Scientist: A methionine on one of the target's helices sits cradled by nanobody side chains. That target is an HPt domain-containing protein from Brevundimonas.

Its sequence is MKPDPLAPLRTKFRERTIDDAQRLRDAAAAGDRGRPDAERIVHGLAGSAGMFGFEDLGDAAGALDRRFAERNPPSREEILALAARIERALGRHS

The starting nanobody is QVQLVESGGGLVQAGGSLRLSCGASGTISDIILEGWYRQASGKQRELVASIASDGATIYADSVKGRFTISRDNAKNTVYLQMNSLKPEDTAVYYCKALGLRDDYWDGYWGQGTQVTVSS

Predicted structure:
Amino acid sequence: MKPDPLAPLRTKFRERTIDDAQRLRDAAAAGDRGRPDAERIVHGLAGSAGMFGFEDLGDAAGALDRRFAERNPPSREEILALAARIERALGRHS
Amino acid sequence: QVQLVESGGGLVQAGGSLRLSCGASGTISDIILEGWYRQASGKQRELVASIASDGATIYADSVKGRFTISRDNAKNTVYLQMNSLKPEDTAVYYCKALGLRDDYWDGYWGQGTQVTVSS
Repeated sequence: MKPDPLAPLRTKFRERTIDDAQRLRDAAAAGDRGRPDAERIVHGLAGSAGMFGFEDLGDAAGALDRRFAERNPPSREEILALAARIERALGRHS
Repeated sequence: QVQLVESGGGLVQAGGSLRLSCGASGTISDIILEGWYRQASGKQRELVASIASDGATIYADSVKGRFTISRDNAKNTVYLQMNSLKPEDTAVYYCKALGLRDDYWDGYWGQGTQVTVSS
């Protein structure tokens, strides 16, 4: 049986993106001080998730990324919703 | 900075072939995954194929067996060979490169090239 040829990159993506869910929650709790970190995370996810087969997640991040680009940043609730979507899409493995 | 430039798009009859090229105008030593997306009129942009720096590839189910992605490292160019084209392949095709820098994903997009497949 042949392994997934992108397995190392996909594993790195999953690990960093699960961590990003918590970082988004932390950024939302920090208010304005967390906005730059939230923006970088959202932008990175918008640019990466689709290349690893998570199109819906990438689209959700892309919508928020456009909000930052339009200088109309997402609300705290919208950032938390993205964090929850990450957790649902990638799931923690135990 | 890196600029991505697509070429090779055009009009072709169903069943035909096209080869898209994506060249980079700058240094992309931190790029680890490259690929092609497409966006048909009125639809969301979707991944078509990607290739990692070590040559590993993945394809969308809709193009498996018909499209082949490849990379010429000497020319710093990524290709998409599209065979057995269908009208539903009609879209603007975008080249994309993805790197990982300072613990953040960082992506670059091309401007797009139109592919039109007539029935």

Colleague: That is the target's Met51, next to Phe52. All structures and binding outcomes here are computed, not measured. Numbering is sequential along each chain, with no antibody scheme. Every swap is in the nanobody, and the residues it touches are the target's.

Scientist: The first variant has Glu34Lys in CDR1, Ala52Val in CDR2 and Leu98Ile in CDR3. Glu34 grazes Met51, Ala52 grazes Leu6 and Leu9, and Leu98 rests on Phe52. What happens?

Colleague: Predicted binding is much weaker than for the parent, our best design so far. No reliable pose emerges, so the charge reversal can't be separated from the two newly β-branched side chains.

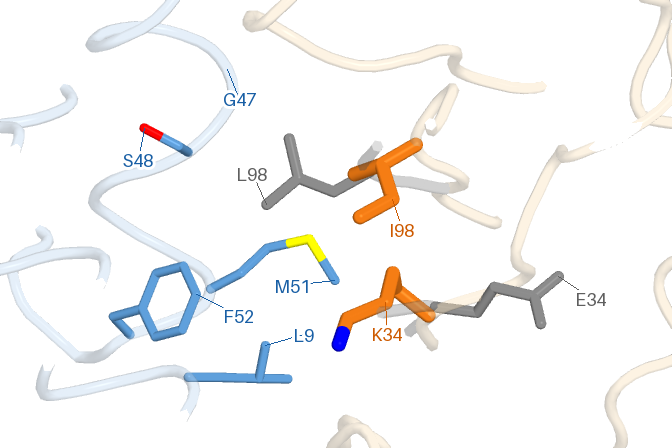
Leu98Ile and Glu34Lys overlaid on the parent's pose near target Met51 and Phe52, with old side chains gray, new ones orange and target residues blue. Here and below, any dashes link polar atoms that lie close in one sampled model; the text goes by what most predictions agree on, which may be fewer bonds.

Scientist: What about Ala52Arg with Tyr104Arg? In CDR3, Tyr104 hydrogen-bonds to Asp37 and lies against Arg40 and Ile41.

Colleague: A large predicted loss, with no dependable pose. Arginine could pair with Asp37, but it may be repelled by Arg40, and it is a bulky, charged substitute for an alanine beside leucines.

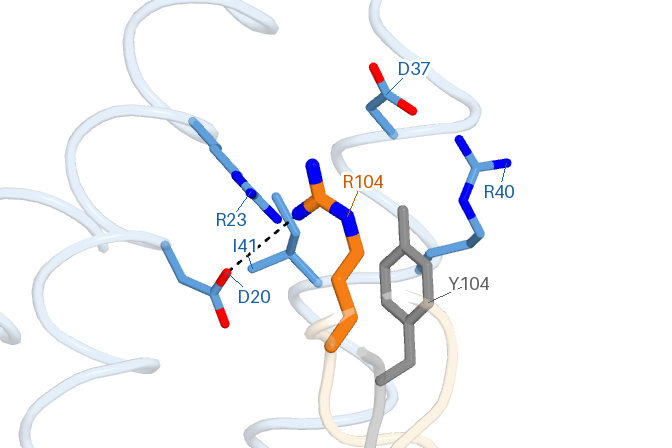
Tyr104Arg with target Arg23, Asp37, Arg40 and Ile41.

Scientist: And Tyr104Arg with Leu98Met, changing the side chain on Phe52?

Colleague: This also underperforms badly in silico, and its placement is uncertain. The shared arginine is a suspect, though neither variant isolates it.

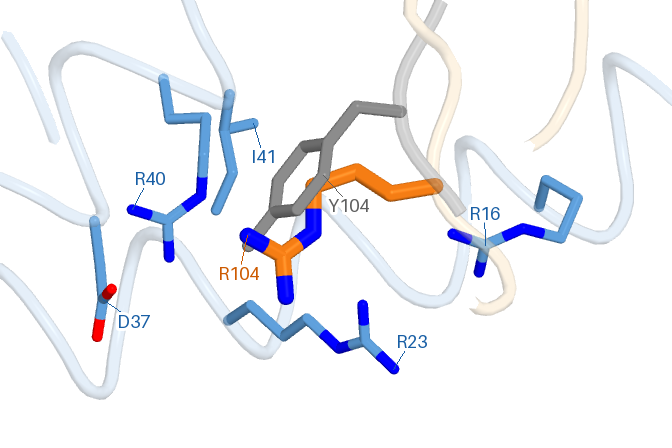
Tyr104Arg with target Arg16, Arg23, Asp37 and Arg40.

Scientist: Next come Ile32Leu, Tyr104His and Trp105Gln. Ile32 in CDR1 touches Leu9, while Trp105 in CDR3 covers Phe13, Gly44, Ser48 and Phe52.

Colleague: The set is expected to reduce affinity. There is no trustworthy pose, but glutamine probably covers that largely nonpolar patch less well than a broad ring.

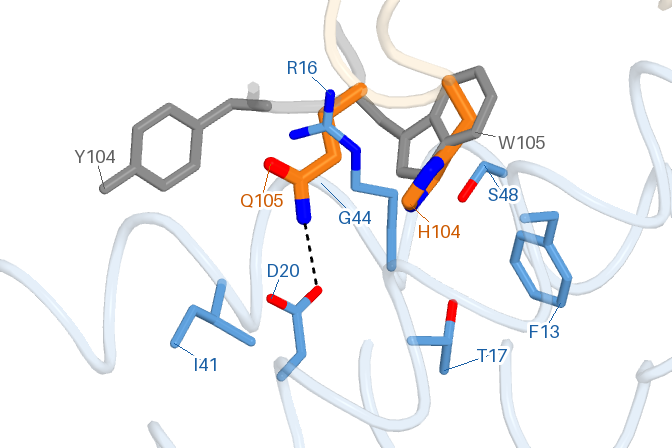
Trp105Gln and Tyr104His with target Phe13, Ile41, Gly44 and Ser48.

Scientist: How about Gly35Tyr and Ala56Val? Gly35 in CDR1 skims Met51, and Ala56 in CDR2 meets Pro5 and Leu6.

Colleague: They are computed to be strongly unfavorable, and the binder finds no settled position. Both add bulk, so crowding is plausible.

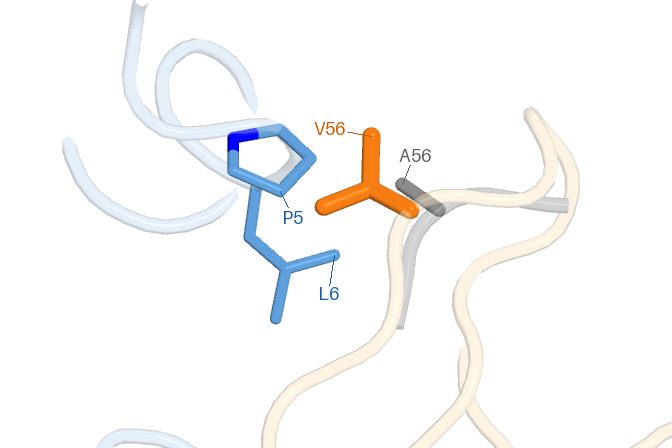
Ala56Val overlaid on the parent's pose by target Pro5 and Leu6.

Scientist: Take Gly35Glu, Ala52Lys and Leu98Pro, at positions facing Met51, the two leucines and Phe52 respectively.

Colleague: Predicted binding is far weaker, again without a credible pose. Placing charges against nonpolar residues may be costly, and proline could distort the base of CDR3.

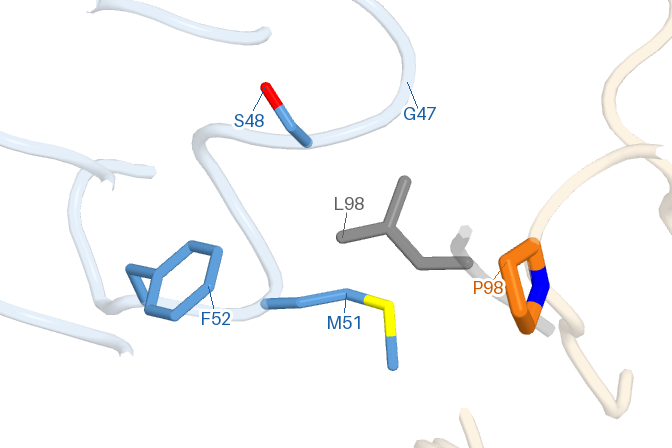
Leu98Pro overlaid on the parent's pose by target Met51 and Phe52.

Scientist: Now Leu33Tyr in CDR1, with Ser50Asn and Thr57Asn in CDR2. Leu33 nestles among Leu9, Met51 and Phe52, Ser50 touches Met51, and Thr57 has no lasting contact.

Colleague: Another large predicted loss, with the pose unresolved. Larger polar side chains may fit poorly around Met51, though no single swap can be blamed.

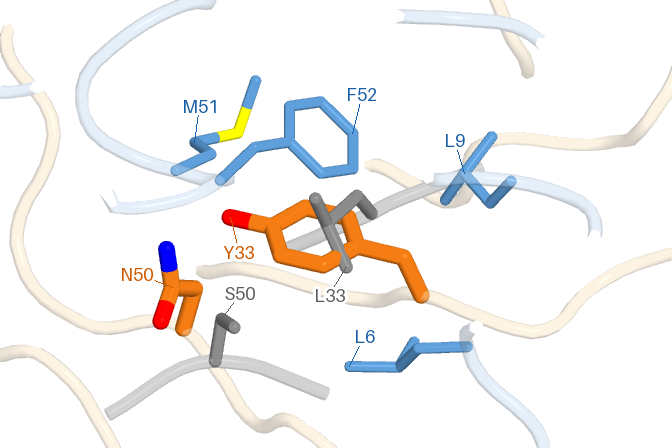
Leu33Tyr and Ser50Asn with target Leu6, Leu9, Met51 and Phe52.

Scientist: What of Glu34Ile and Asp103Asn? Glu34 only brushes Met51, and Asp103 in CDR3 brushes Arg16 and Arg23.

Colleague: Predicted binding is essentially unchanged, so the parent stays. Ile34 remains peripheral, while Asn103 hydrogen-bonds to Arg16 and, through the backbone, to Arg23. Those gains may be offset as the binder's Leu47 leaves Met51 and its Leu100 leaves Lys12.

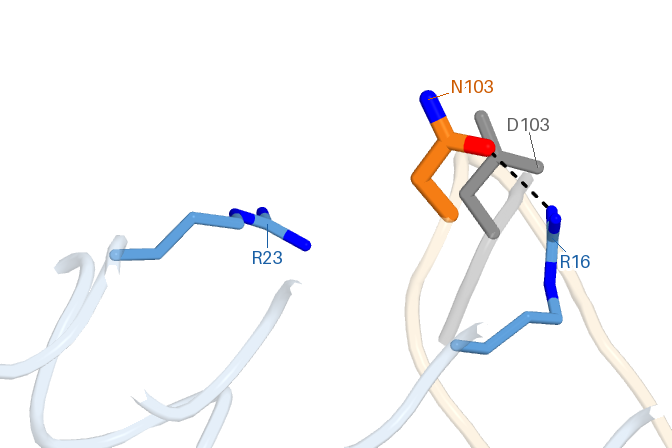
Asp103Asn with target Arg16 and Arg23.

Scientist: Then Tyr104Pro with Trp105Tyr, replacing the ring by Asp37 and Arg40 and the ring over Phe13 and Phe52?

Colleague: A large predicted gain, and this becomes the parent. The pose shifts, bringing Pro104 against Leu9, Lys12, Phe13 and Phe52. Tyr105 contacts Phe13, Arg16, Gly44 and Leu45, and hydrogen-bonds to Thr17 and Asp20. Proline may cover the nonpolar patch while tyrosine reaches its polar rim, but the two share the credit.

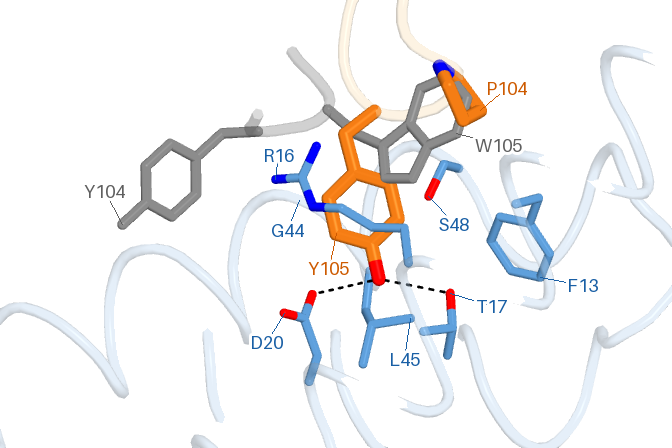
Trp105Tyr and Tyr104Pro with target Phe13, Arg16, Thr17 and Asp20.

Scientist: From there, Arg101Asn and Tyr105Glu? Arg101 in CDR3 grazes Lys12, and Tyr105 has the contacts you just described.

Colleague: The pair is expected to reduce affinity sharply, and no convincing pose remains. Glutamate gives up the ring against Phe13 and could bring negative charge near Asp20.

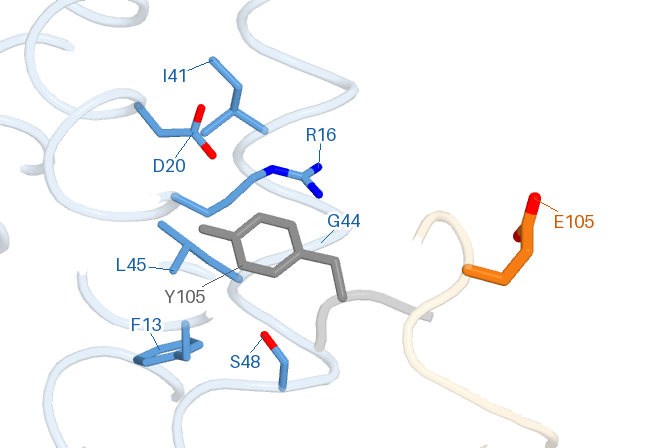
Tyr105Glu overlaid on the parent's pose by target Phe13, Arg16 and Asp20.

Scientist: Consider Ile58Ala, Leu100Phe and Pro104Tyr. Ile58 in CDR2 skims Gly50, Met51 and Gly53, Leu100 in CDR3 touches Pro8, and Pro104 lies on the Phe13 patch.

Colleague: This outperforms the parent in silico and replaces it. The pose shifts again: Ala58 meets Leu6, Phe100 lies against Lys12 and Arg16, and the restored Tyr104 contacts Arg40 and hydrogen-bonds to Arg23. Aromatic rings pair well with long, positively charged side chains, which may contribute. Evidently the predicted advantage doesn't require proline here.

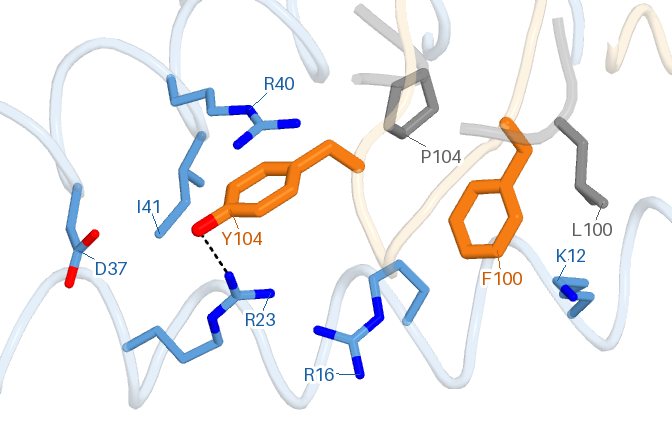
Pro104Tyr and Leu100Phe with target Lys12, Arg16, Arg23 and Arg40, the old binder overlaid on the new pose.

Scientist: What does Ala52Met do alone? The alanine still sits lightly against Leu6 and Leu9.

Colleague: It is computed to be very unfavorable. The binder moves, and the new methionine lands on the target's Met51. The binder's Asp30 gains a salt bridge to Lys12, but its Leu33 loses Leu6, Leu9 and Met51. Position 52 probably lacks room, which fits the earlier variants carrying valine, arginine and lysine there.

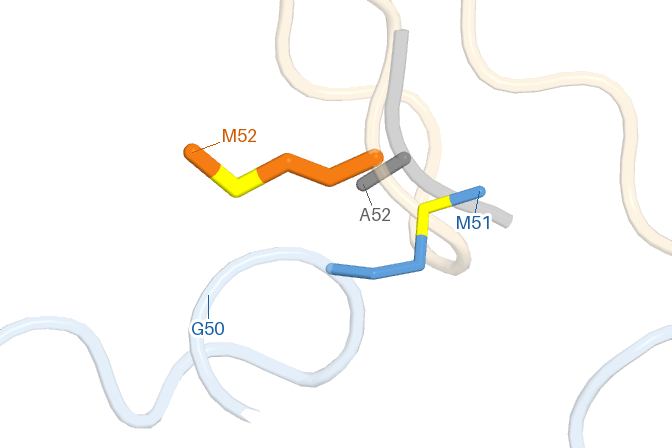
Ala52Met with target Gly50 and Met51, the old binder overlaid on the new pose.

Scientist: And Gly107Ser alone, at a CDR3 position with no persistent contact?

Colleague: It is expected to enhance affinity, and it is carried forward. Ser107 settles against Gly47, although the binder's framework Tyr37 loses a hydrogen bond to the Met51 backbone. A glycine leaves space on a helix surface that a small side chain may fill, and serine might also steady the loop.

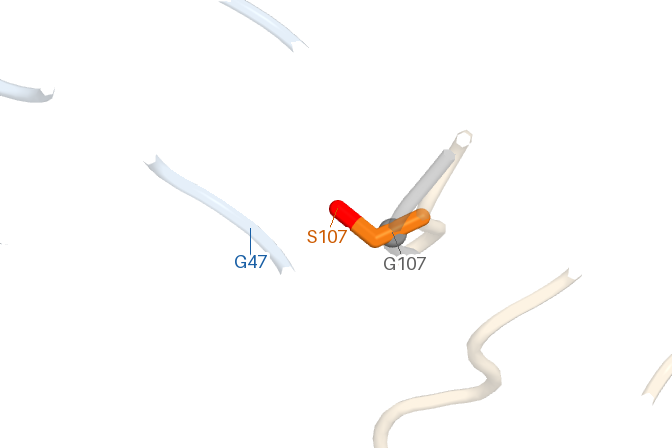
Gly107Ser with target Gly47.

Scientist: Next are Phe100Leu, Asp103Gly and Tyr105Trp. Phe100 touches Lys12 and Arg16. Asp103 now has a salt bridge to Arg16 and a backbone hydrogen bond to Arg23, and Tyr105 contacts Phe13, Arg16, Gly44 and Ser48.

Colleague: The variant underperforms in silico. Leu100 keeps only Arg16, Gly103 makes backbone hydrogen bonds to both arginines but has no salt bridge, and Trp105 trades Arg16 for Phe52. A looser hold on Lys12 and Arg16 may be the cost.

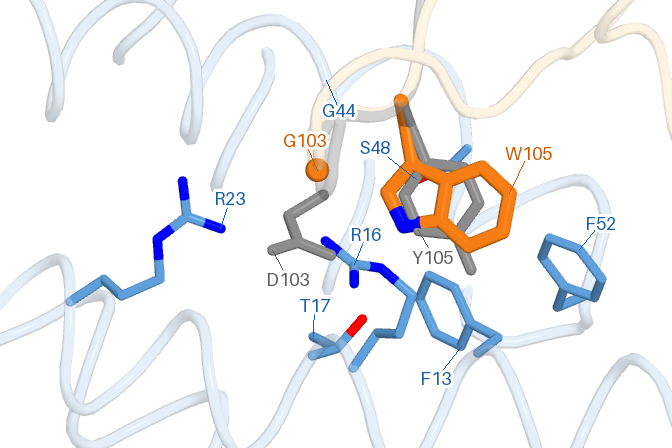
Tyr105Trp and Asp103Gly with target Phe13, Arg16, Arg23 and Phe52.

Scientist: How about Tyr104Asn with Tyr105Leu? Tyr104 now hydrogen-bonds to Arg23 and Asp37 and lies against Arg23, Arg40 and Ile41, while Tyr105 spans Phe13 to Ser48.

Colleague: Predicted binding is much weaker. Asn104 retains only Arg40 and Leu105 only Ser48, and the binder's Phe100 slips off Lys12. The shorter side chains seem unable to bridge the target's helices as the tyrosines do.

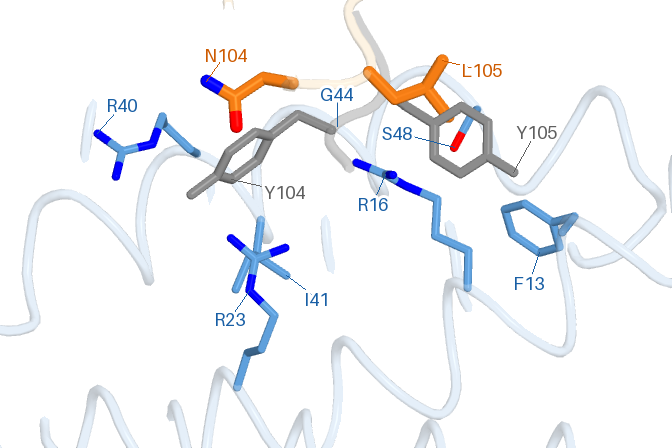
Tyr105Leu and Tyr104Asn with target Phe13, Arg23, Arg40 and Ser48.

Scientist: What about Leu98Gly by itself? The leucine now touches Ser48, Met51 and Phe52.

Colleague: That gives a large predicted loss and no well-defined pose. Glycine probably leaves a hollow in the nonpolar core and loosens CDR3. Leucine's shape may matter too, though isoleucine, methionine and proline appear only alongside other swaps.

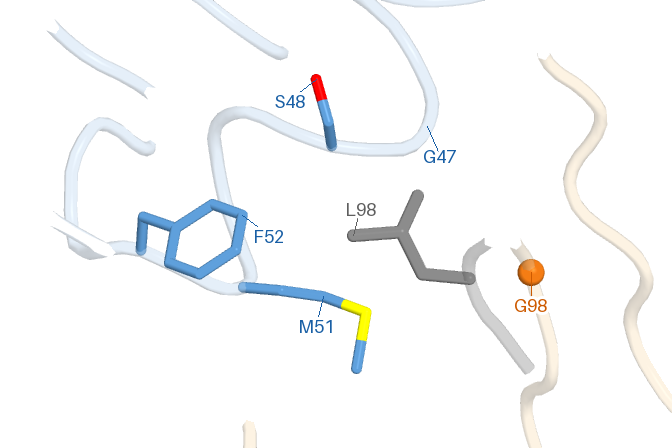
Leu98Gly overlaid on the parent's pose by target Ser48, Met51 and Phe52.

Scientist: And Leu33Ile, Phe100Leu and Tyr105Asp? Leu33 contacts Leu6, Leu9, Met51 and Phe52, Phe100 lies on Lys12 and Arg16, and Tyr105 covers Phe13 and its neighbors.

Colleague: Together they are computed to be strongly unfavorable. In a different pose, Ile33 merely grazes Met51, and Leu100 moves onto Leu9, Lys12, Phe13 and Phe52. Asp105 forms a salt bridge with Arg16 and a hydrogen bond with Ser48. These apparently don't make up for the packing that Leu33 and Tyr105 provided.

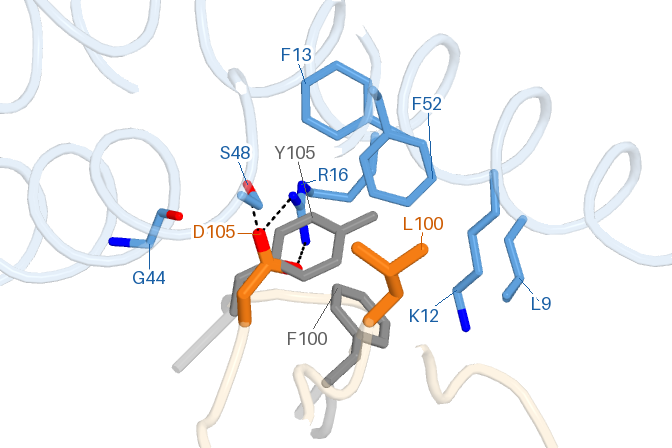
Tyr105Asp and Phe100Leu with target Lys12, Phe13, Arg16 and Ser48.

Scientist: Which design comes out best overall?

Colleague: The one carrying Ile58Ala, Leu100Phe, Trp105Tyr and Gly107Ser. Its interface is modelled with confidence, and its predicted binding is far stronger than the starting nanobody's.

Its sequence is QVQLVESGGGLVQAGGSLRLSCGASGTISDIILEGWYRQASGKQRELVASIASDGATAYADSVKGRFTISRDNAKNTVYLQMNSLKPEDTAVYYCKALGFRDDYYDSYWGQGTQVTVSS

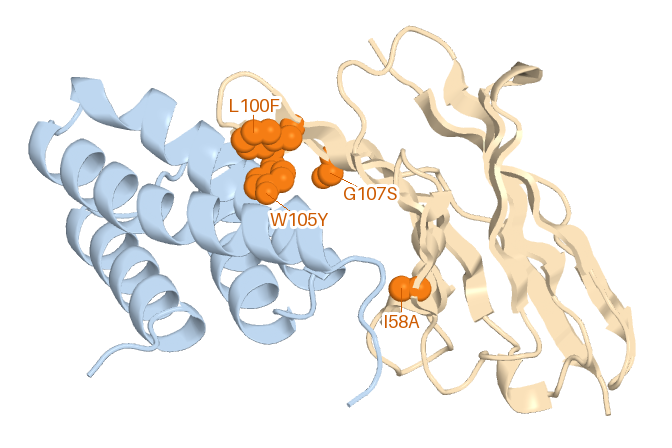
The final complex, with the target pale blue, the binder pale orange and side chains that differ from the start as orange spheres.

Scientist: So what does this target want from a binder?

Colleague: The predictions favor a snug nonpolar core, with the binder's Leu33 and Leu98 on the target's Met51 and Phe52. The binder's Tyr37, Leu47 and Lys96 also surround Met51, and Lys96 hydrogen-bonds to the target's Gly47 backbone. Small side chains suit binder positions 52 and 107: alanine near the target's leucines, and serine against its Gly47.

Toward the charged rim, they favor rings in CDR3: Phe100 on the target's Lys12 and Arg16, Tyr104 by its Arg23, Asp37 and Arg40, and Tyr105 over its Phe13, with the binder's Asp103 pairing with Arg16. That support comes from combined swaps, and proline at 104 is compatible with a shifted pose.

The clearest things to avoid are bulk at binder position 52 and removing the side chain at 98. Less certainly, the predictions disfavor larger residues at 35, arginine at 104, and anything nonaromatic at 105.